# Designing a minibinder against a Brucella helix-turn-helix protein

A tryptophan on one of the target's helices is the landmark of this site, which also takes in a short strand, nearby loops and another helix. The target is a sigma factor-like helix-turn-helix DNA-binding protein from the Brucella/Ochrobactrum group, possibly just one domain of it.

Target sequence: MKIHHDAHREMVRLFQEGASMREIGTAFSVSRQRVSQIVRRAGVQDARSRYEARRRLESLRLHKEKQAKRDLTALALFGCTVEQHEELLEIGRSMMKGGASIDQTPTRAWQAQRQKARVRNIEWELSLWDWWMVWKWSGKWDMRGRGTGYMMCRFGDAGPYSLDNIYIATGSHNAALRKILRDQMHDTM

Starting binder: MSRLEKVLKNQQIVQLFIEFVGKALSKKTDESEQEKIKVIFEIINRSREGKLDPEEALEIVKELI

Predicted structure:
């Protein structure tokens, strides 16, 4: 007998569309109590909606937790925000697409320079972002390199790698400045 | 101006200075040019030390170059 199945399905459909149990009971000539029994037995829609809402909230919670961990990691490793680190990773990807090695990219170059300073017992105070901004604003990033290329120098070849003690120049510029400025930089030698 | 912005303005001044030194080196550097280099370096140091406003230092250096 299929008759009750079709009628029950239509009652559930009307309830889902916002009809009251009394309105449905009137339409199908059954009691409100009977409609309630039918809708409760077929309560899959209310349960599904609640399941989907719970799933969405849990997905958002997991996403927010993952984002917070990424922020802490970027701060710990690079001294900058995730957004700043990701911008430099994108610059690095663009450079590698143009033929550069990964070691020539900003993040890796910063890490290598910091490690070289550590080996030489030179204090390193530059976050990844501060170091990059100095290169970017110098306009010399594309000319970075040993020999006739630009490098990050310290005033008087002394002190820390810090924002107030660095500049971008070639080795030739640095050598010339040491000659001309000898008395102003090393009066006691 | 933020600490980073002050440092970056001072870097702009240093880059002008480095270009000036490069031009002086490509031809014979006389005593007058060496004295300018010494004066500009002192202006840069005063700005780095917070004893001179970086925008004011930039204008002075531009006049000397």
């Amino acid at each position: 007998m299929k008759i009750h199945h079709d009628a029950h399905r239509e009652m559930v459909r009307l309830f889902q569309e916002g009809a009251s149990m009394r309105e449905i009971g009137t339409a199908f000539s059954v009691s409100r109590q009977r409609v309630s029994q039918i809708v409760r037995r077929a309560g899959v829609q209310d349960a599904r909606s609640r399941y989907e809402a719970r799933r969405r909230l849990e997905s958002l919670r997991l996403h927010k937790e993952k984002q917070a961990k990424r922020d802490l990691t970027a701060l710990a490793l690079f001294g900058c925000t995730v957004e700043q680190h990701e911008e430099l990773l994108e610059i690095g990807r663009s450079m590698m697409k143009g033929g550069a090695s990964i070691d020539q990219t900003p993040t890796r170059a910063w890490q290598a320079q910091r490690q070289k300073a550590r080996v030489r017992n030179i204090e390193w105070e530059l976050s990844l972002w501060d170091w990059w901004m100095v290169w970017k604003w110098s306009g010399k990033w594309d000319m970075r390199g040993r020999g006739t290329g630009y490098m990050m120098c310290r005033f008087g070849d002394a002190g820390p790698y810090s924002l107030d003690n660095i500049y971008i120049a070639t080795g030739s510029h640095n050598a010339a400045l040491r000659k001309i400025l000898r008395d102003q930089m090393h009066d006691t030698m | 101006m933020s600490r980073l912005e002050k440092v970056l303005k001072n870097q702009q001044i240093v880059q002008l200075f480095i270009e000036f030194v490069g031009k002086a080196l490509s031809k014979k550097t006389d005593e007058s040019e060496q004295e300018k280099i010494k004066v500009i370096f002192e202006i840069i140091n005063r700005s780095r030390e917070g004893k001179l406003d970086p925008e004011e230092a930039l204008e002075i250096v531009k006049e000397l170059i």

All structures and binding changes here are computed predictions, not observations. Each candidate makes one substitution in the parent sequence, the best design up to that point. The binder has 65 residues, and residues numbered above 100 belong to the target.

## 1. Glu19→Phe

Is binding predicted to be tighter or looser after Glu19→Phe?

Result: Looser. Glu19, on the binder's first helix, only grazes target Lys140, and with phenylalanine the complex cannot be modelled confidently. An acid may suit this spot near a lysine, though so faint a contact explains little.

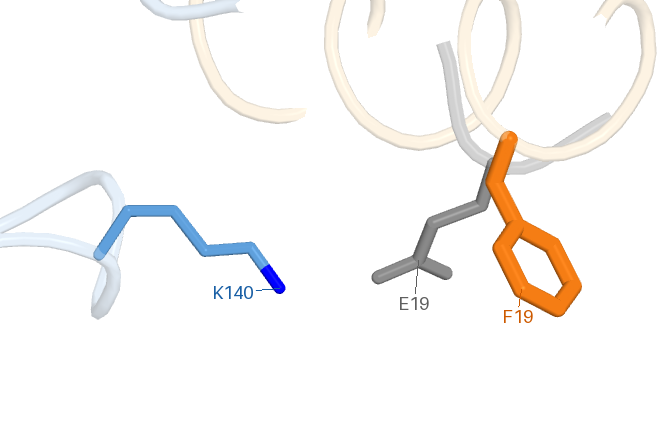
Glu19→Phe beside Lys140, with the old side chain gray, the new one orange and the target's residues blue. In every panel, a dashed line is a polar contact in that particular model; only those that persist from model to model count as bonds in the text.

## 2. Gln11→Glu

What is the predicted consequence of Gln11→Glu for target engagement?

Result: Probably weaker engagement. Gln11, on the first helix, rests against Val134 and hydrogen-bonds to the backbone of Ile166 in the target's strand. Glutamate leaves no reliable pose. It has a similar shape but is charged and cannot donate a hydrogen bond, which may be the trouble.

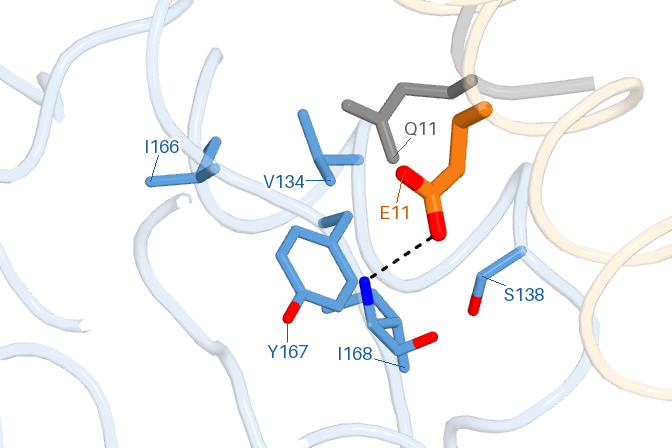
Gln11→Glu with target residues Val134, Ile166 and Ile168.

## 3. Glu42→Ala

With Glu42→Ala, would the binder be expected to hold the target more firmly?

Result: No, about as firmly as before. Position 42, on the binder's second helix, just brushes Gln184 with either side chain, so the acid seems to contribute little.

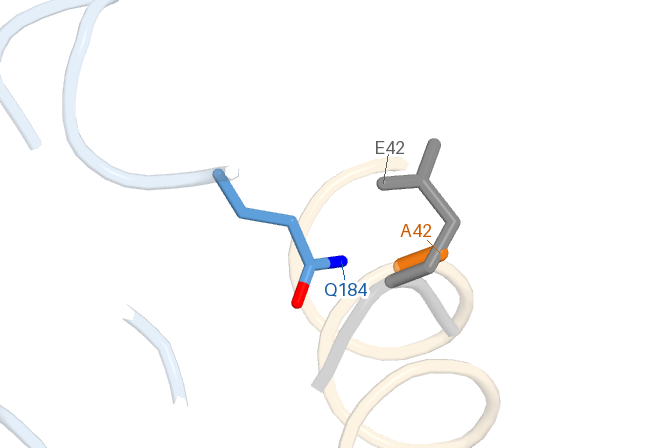
Glu42→Ala beside target Gln184.

## 4. Glu42→Asp

Is the Glu42→Asp variant predicted to bind less well than the parent sequence?

Result: No, about as well. The shorter acid keeps the same marginal contact with Gln184. Neither length nor charge appears to matter much here, and the starting design remains the parent sequence.

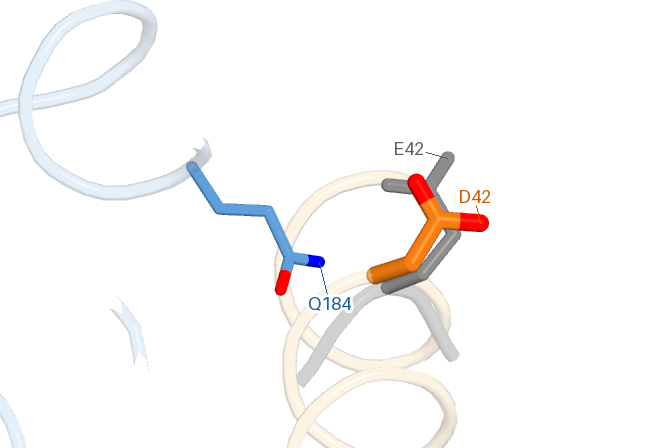
Glu42→Asp beside target Gln184.

## 5. Arg48→Trp

Does Arg48→Trp tighten or loosen the modelled binding?

Result: Neither, really. Arg48, on the second helix, lies against Phe155 and hydrogen-bonds to the backbone of Asp164, both in target loops. Tryptophan gives up that bond but leans on both residues. Elsewhere, hydrogen bonds are both gained and lost, and the changes seem to cancel. Arginine stays.

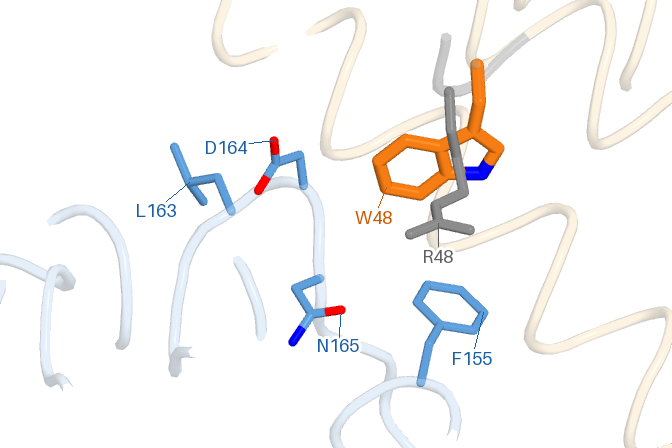
Arg48→Trp with target residues Phe155, Asp164 and Asn165.

## 6. Ile18→Phe

How is Ile18→Phe expected to affect target engagement?

Result: Probably stronger engagement. Ile18, on the first helix, meets Ala169, His173 and Leu177, where the target's strand gives way to a helix. Phenylalanine keeps all three and also reaches Tyr167, suggesting that the ring fills this largely hydrophobic patch better. Binder Arg3 also gains a salt bridge to Asp164. Phe18 joins the parent sequence.

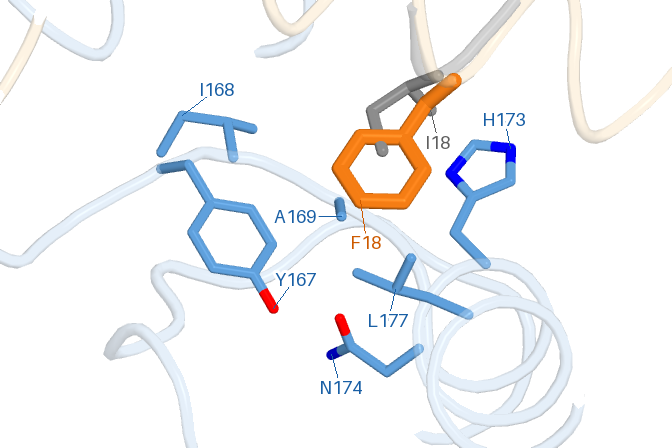
Ile18→Phe among target residues Tyr167, Ala169, His173 and Leu177.

## 7. Phe41→Ser

Would a binder carrying Phe41→Ser grip the target more firmly in the model?

Result: No, far less firmly. From the second helix, Phe41 presses against Phe155, Leu177 and Leu181, while serine merely skims Ile180, Leu181 and Gln184. A small polar side chain probably leaves this hydrophobic surface uncovered. The distant salt bridge from Arg3 is lost too.

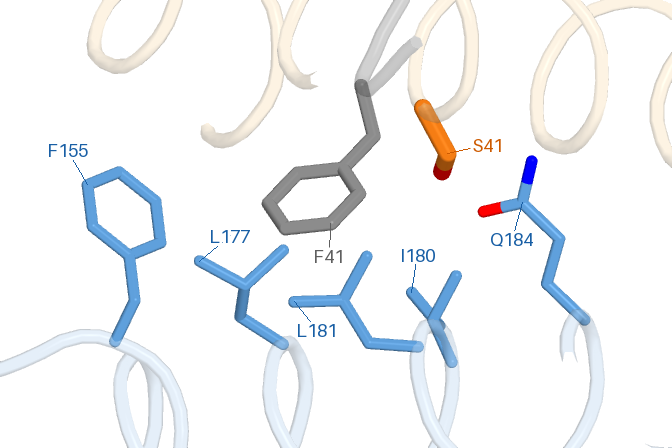
Phe41→Ser with target residues Phe155, Leu177 and Leu181.

## 8. Phe18→Gln

Does the Phe18→Gln variant have lower predicted affinity than the parent sequence?

Result: Yes, far lower. With glutamine replacing the ring that contacts Tyr167, Ala169, His173 and Leu177, no dependable pose emerges. Taken with isoleucine and phenylalanine, this suggests that the patch favors nonpolar bulk.

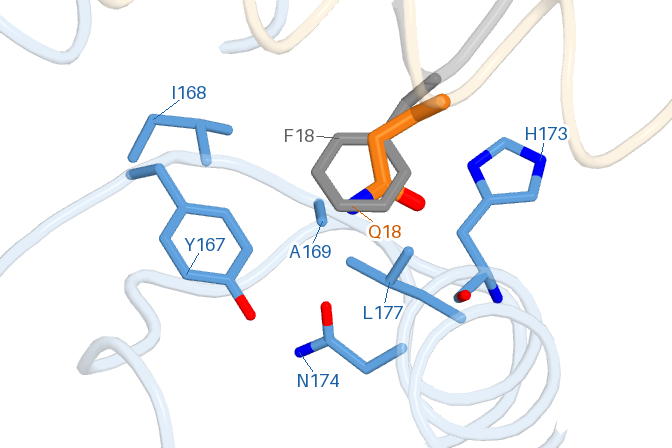
Phe18→Gln among target residues Tyr167, Ala169, His173 and Leu177.

## 9. Arg48→Met

Should we predict tighter or looser binding after Arg48→Met?

Result: Much looser. In this parent sequence, Arg48 lies on Phe155 and hydrogen-bonds to Asn165 and the Asp164 backbone. The methionine variant cannot be placed with confidence. Tryptophan was tolerated in the earlier parent sequence, so charge alone is an unlikely explanation. Methionine may lack the broad, flat end that the other two share.

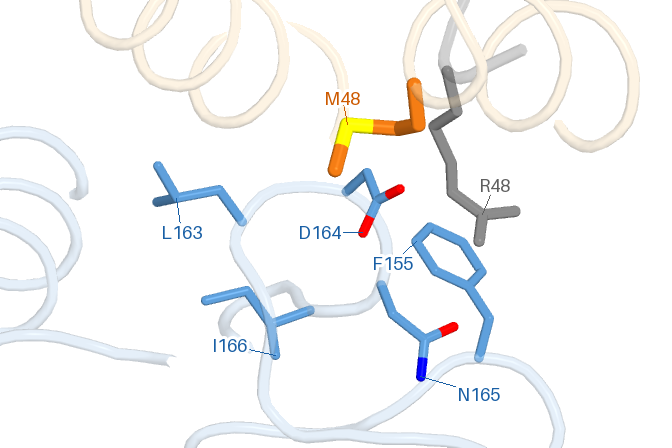
Arg48→Met with target residues Phe155, Asp164 and Asn165.

## 10. Leu8→His

What does the model predict for target engagement after Leu8→His?

Result: Probably stronger engagement. Leu8, on the first helix, touches Met133, Val134 and the landmark Trp137. Histidine keeps only Trp137, which binder Gln11 now contacts as well, while Leu4 and Gln15 lose interactions. The two rings may pair well, but the contacts do not really explain the gain. His8 is carried forward.

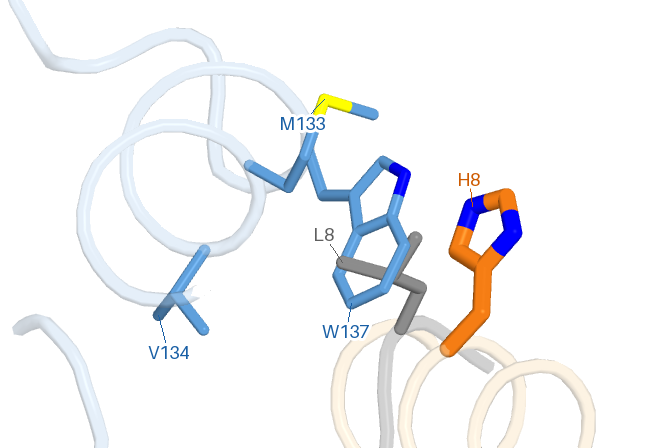
Leu8→His with target residues Met133, Val134 and Trp137.

## 11. Val7→Asn

Given Val7→Asn, is the binder predicted to hold on more firmly?

Result: Yes, more firmly. Val7, on the first helix, sits against Trp137 and Leu163. Asparagine keeps the Leu163 contact and hydrogen-bonds to the backbones of Leu163 and Ile166, while Gln11 gives up its own bond to Ile166. The short amide seems well matched to the exposed backbone where loop meets strand. Asn7 enters the parent sequence.

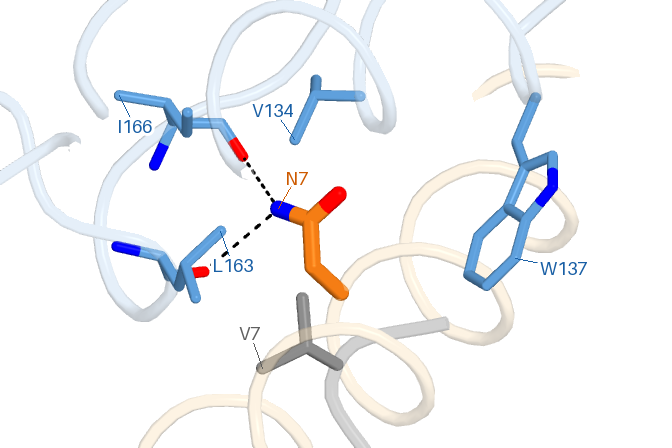
Val7→Asn with target residues Trp137, Leu163 and Ile166.

## 12. Gln15→Asp

Is the Gln15→Asp variant expected to bind less well than the parent sequence?

Result: No, about as well. Gln15, on the first helix, now has only glancing contact with Ser138 and Lys140. Aspartate forms a salt bridge with Lys140, but such pairs often add little at the edge of an interface, where water competes for both charges. Glutamine is retained.

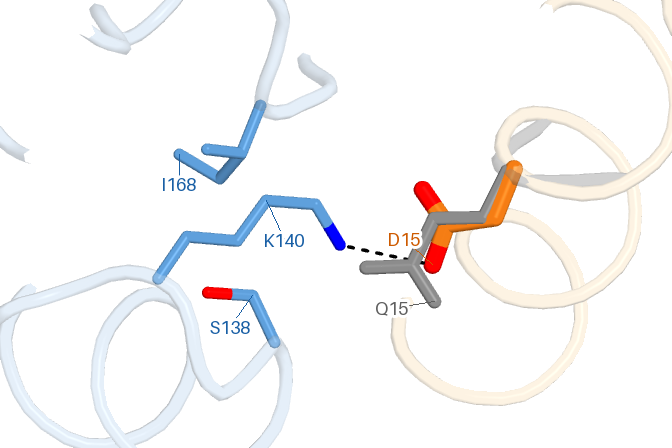
Gln15→Asp with target residues Ser138 and Lys140.

## 13. Asn7→Thr

Is computed binding tighter or looser after Asn7→Thr?

Result: Looser. Threonine loses both of asparagine's backbone hydrogen bonds and lies against Trp137 and Leu163, much as the similarly branched valine did. Gln11 shifts its hydrogen bond from Ile168 back to Ile166. The amide's reach and geometry appear to matter more than polarity alone.

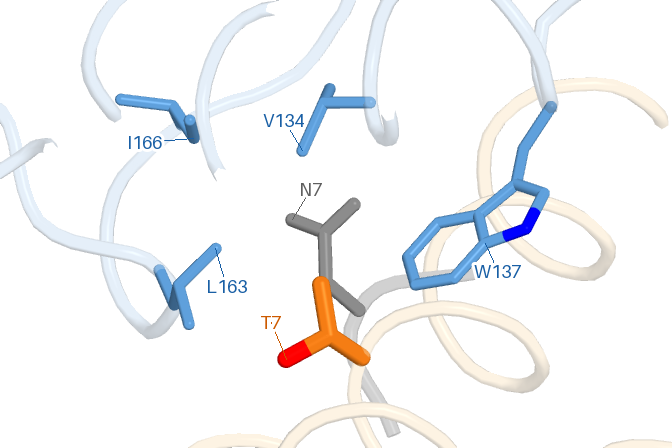
Asn7→Thr with target residues Trp137, Leu163 and Ile166.

## 14. Gln11→Phe

What change in target engagement is predicted for Gln11→Phe?

Result: Probably much weaker engagement. Gln11 now fits against Ser138 and Ile168 and hydrogen-bonds to the Ile168 backbone. Phenylalanine additionally touches Val134, Trp137 and Tyr167 but cannot make that bond. Binder Arg3 loses its hold on Leu163 and Asp164, so the ring may be nudging the first helix out of place.

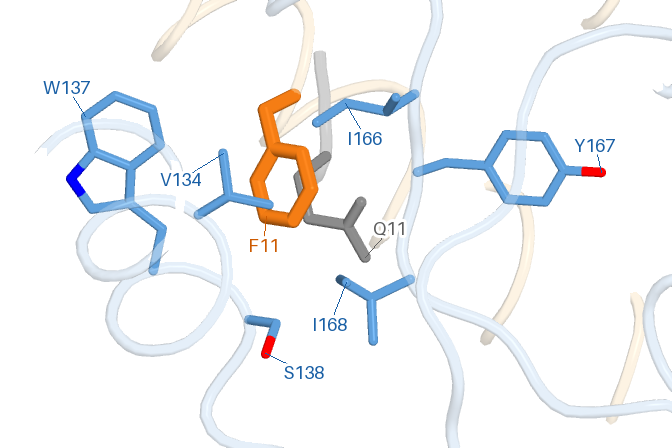
Gln11→Phe with target residues Val134, Trp137, Ser138, Tyr167 and Ile168.

## 15. Gln11→Trp

Would Gln11→Trp give the binder a firmer predicted hold?

Result: No, a far less firm one. Tryptophan trades glutamine's contacts with Ser138 and Ile168 for Val134, Trp137 and Leu163, and hydrogen-bonds to the backbones of Leu163 and Ile166. However, Asn7 loses its bond to Leu163 and Arg3 its salt bridge. Hydrogen bonding is apparently not enough if the side chain displaces its neighbors.

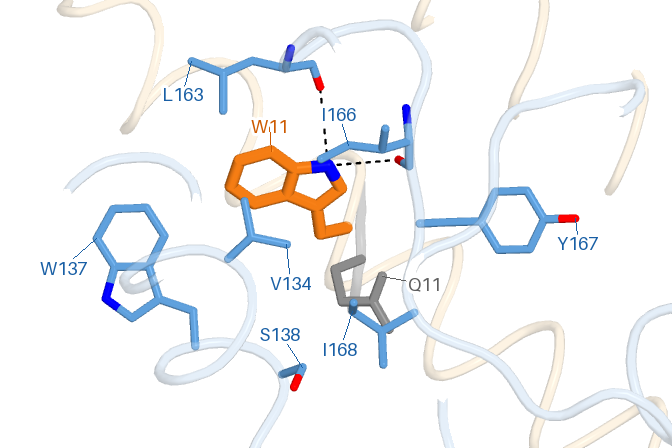
Gln11→Trp with target residues Val134, Trp137, Leu163, Ile166 and Ile168.

## 16. Phe17→Asn

Does the Phe17→Asn variant bind less well than the parent sequence in the model?

Result: Yes, far less well. Phe17, on the first helix, rests on Leu177, whereas asparagine makes no lasting contact with the target. The ring probably helps Phe18 and Phe41 enclose that leucine, and it may also support the binder's own fold.

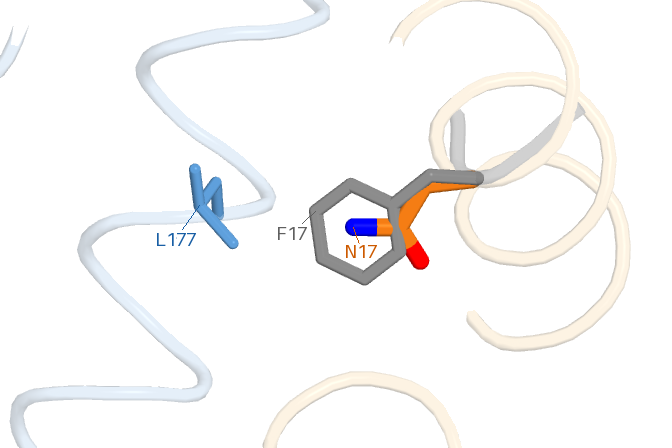
Phe17→Asn beside target Leu177.

## The best design

The best design carries Val7→Asn/Leu8→His/Ile18→Phe. It is predicted to bind far better than the starting binder, with a confidently modelled interface.

Final sequence: MSRLEKNHKNQQIVQLFFEFVGKALSKKTDESEQEKIKVIFEIINRSREGKLDPEEALEIVKELI

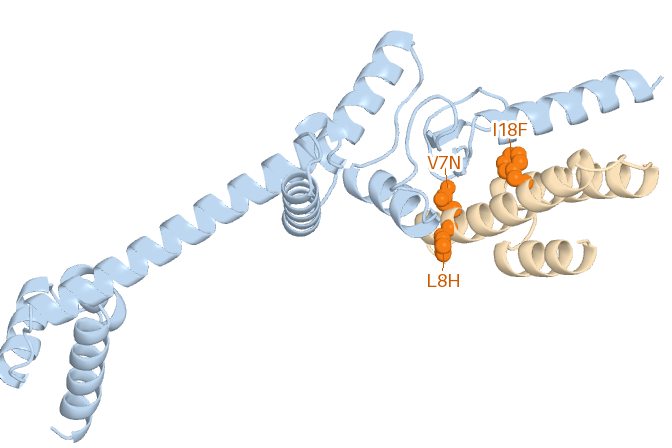
The whole final complex, with the target pale blue, the binder pale orange and the side chains that differ from the start as orange spheres.

## What does this target want from a binder?

The predictions favor large nonpolar side chains around target Leu177. Binder Phe17, Phe18 and Phe41 all meet it, with Phe18 extending to Tyr167 and Phe41 to Leu181. The polar replacement tried at each is heavily penalized.

Along the target backbone from Leu163 to Ile168, the predictions favor neutral amides of the right length: Asn7 for Leu163 and Ile166, and Gln11 for Ile168. Branched side chains do less well at position 7, and glutamate or large aromatics are best avoided at 11, even when they add contacts.

Beside Trp137, histidine is preferred to leucine at position 8, for unclear reasons. Near Phe155, position 48 accepts arginine or, in the starting design, tryptophan, while methionine fares badly. At the margins, position 42 tolerates alanine or aspartate, a salt bridge from position 15 brings no predicted gain, and position 19 is better left as glutamate than made phenylalanine.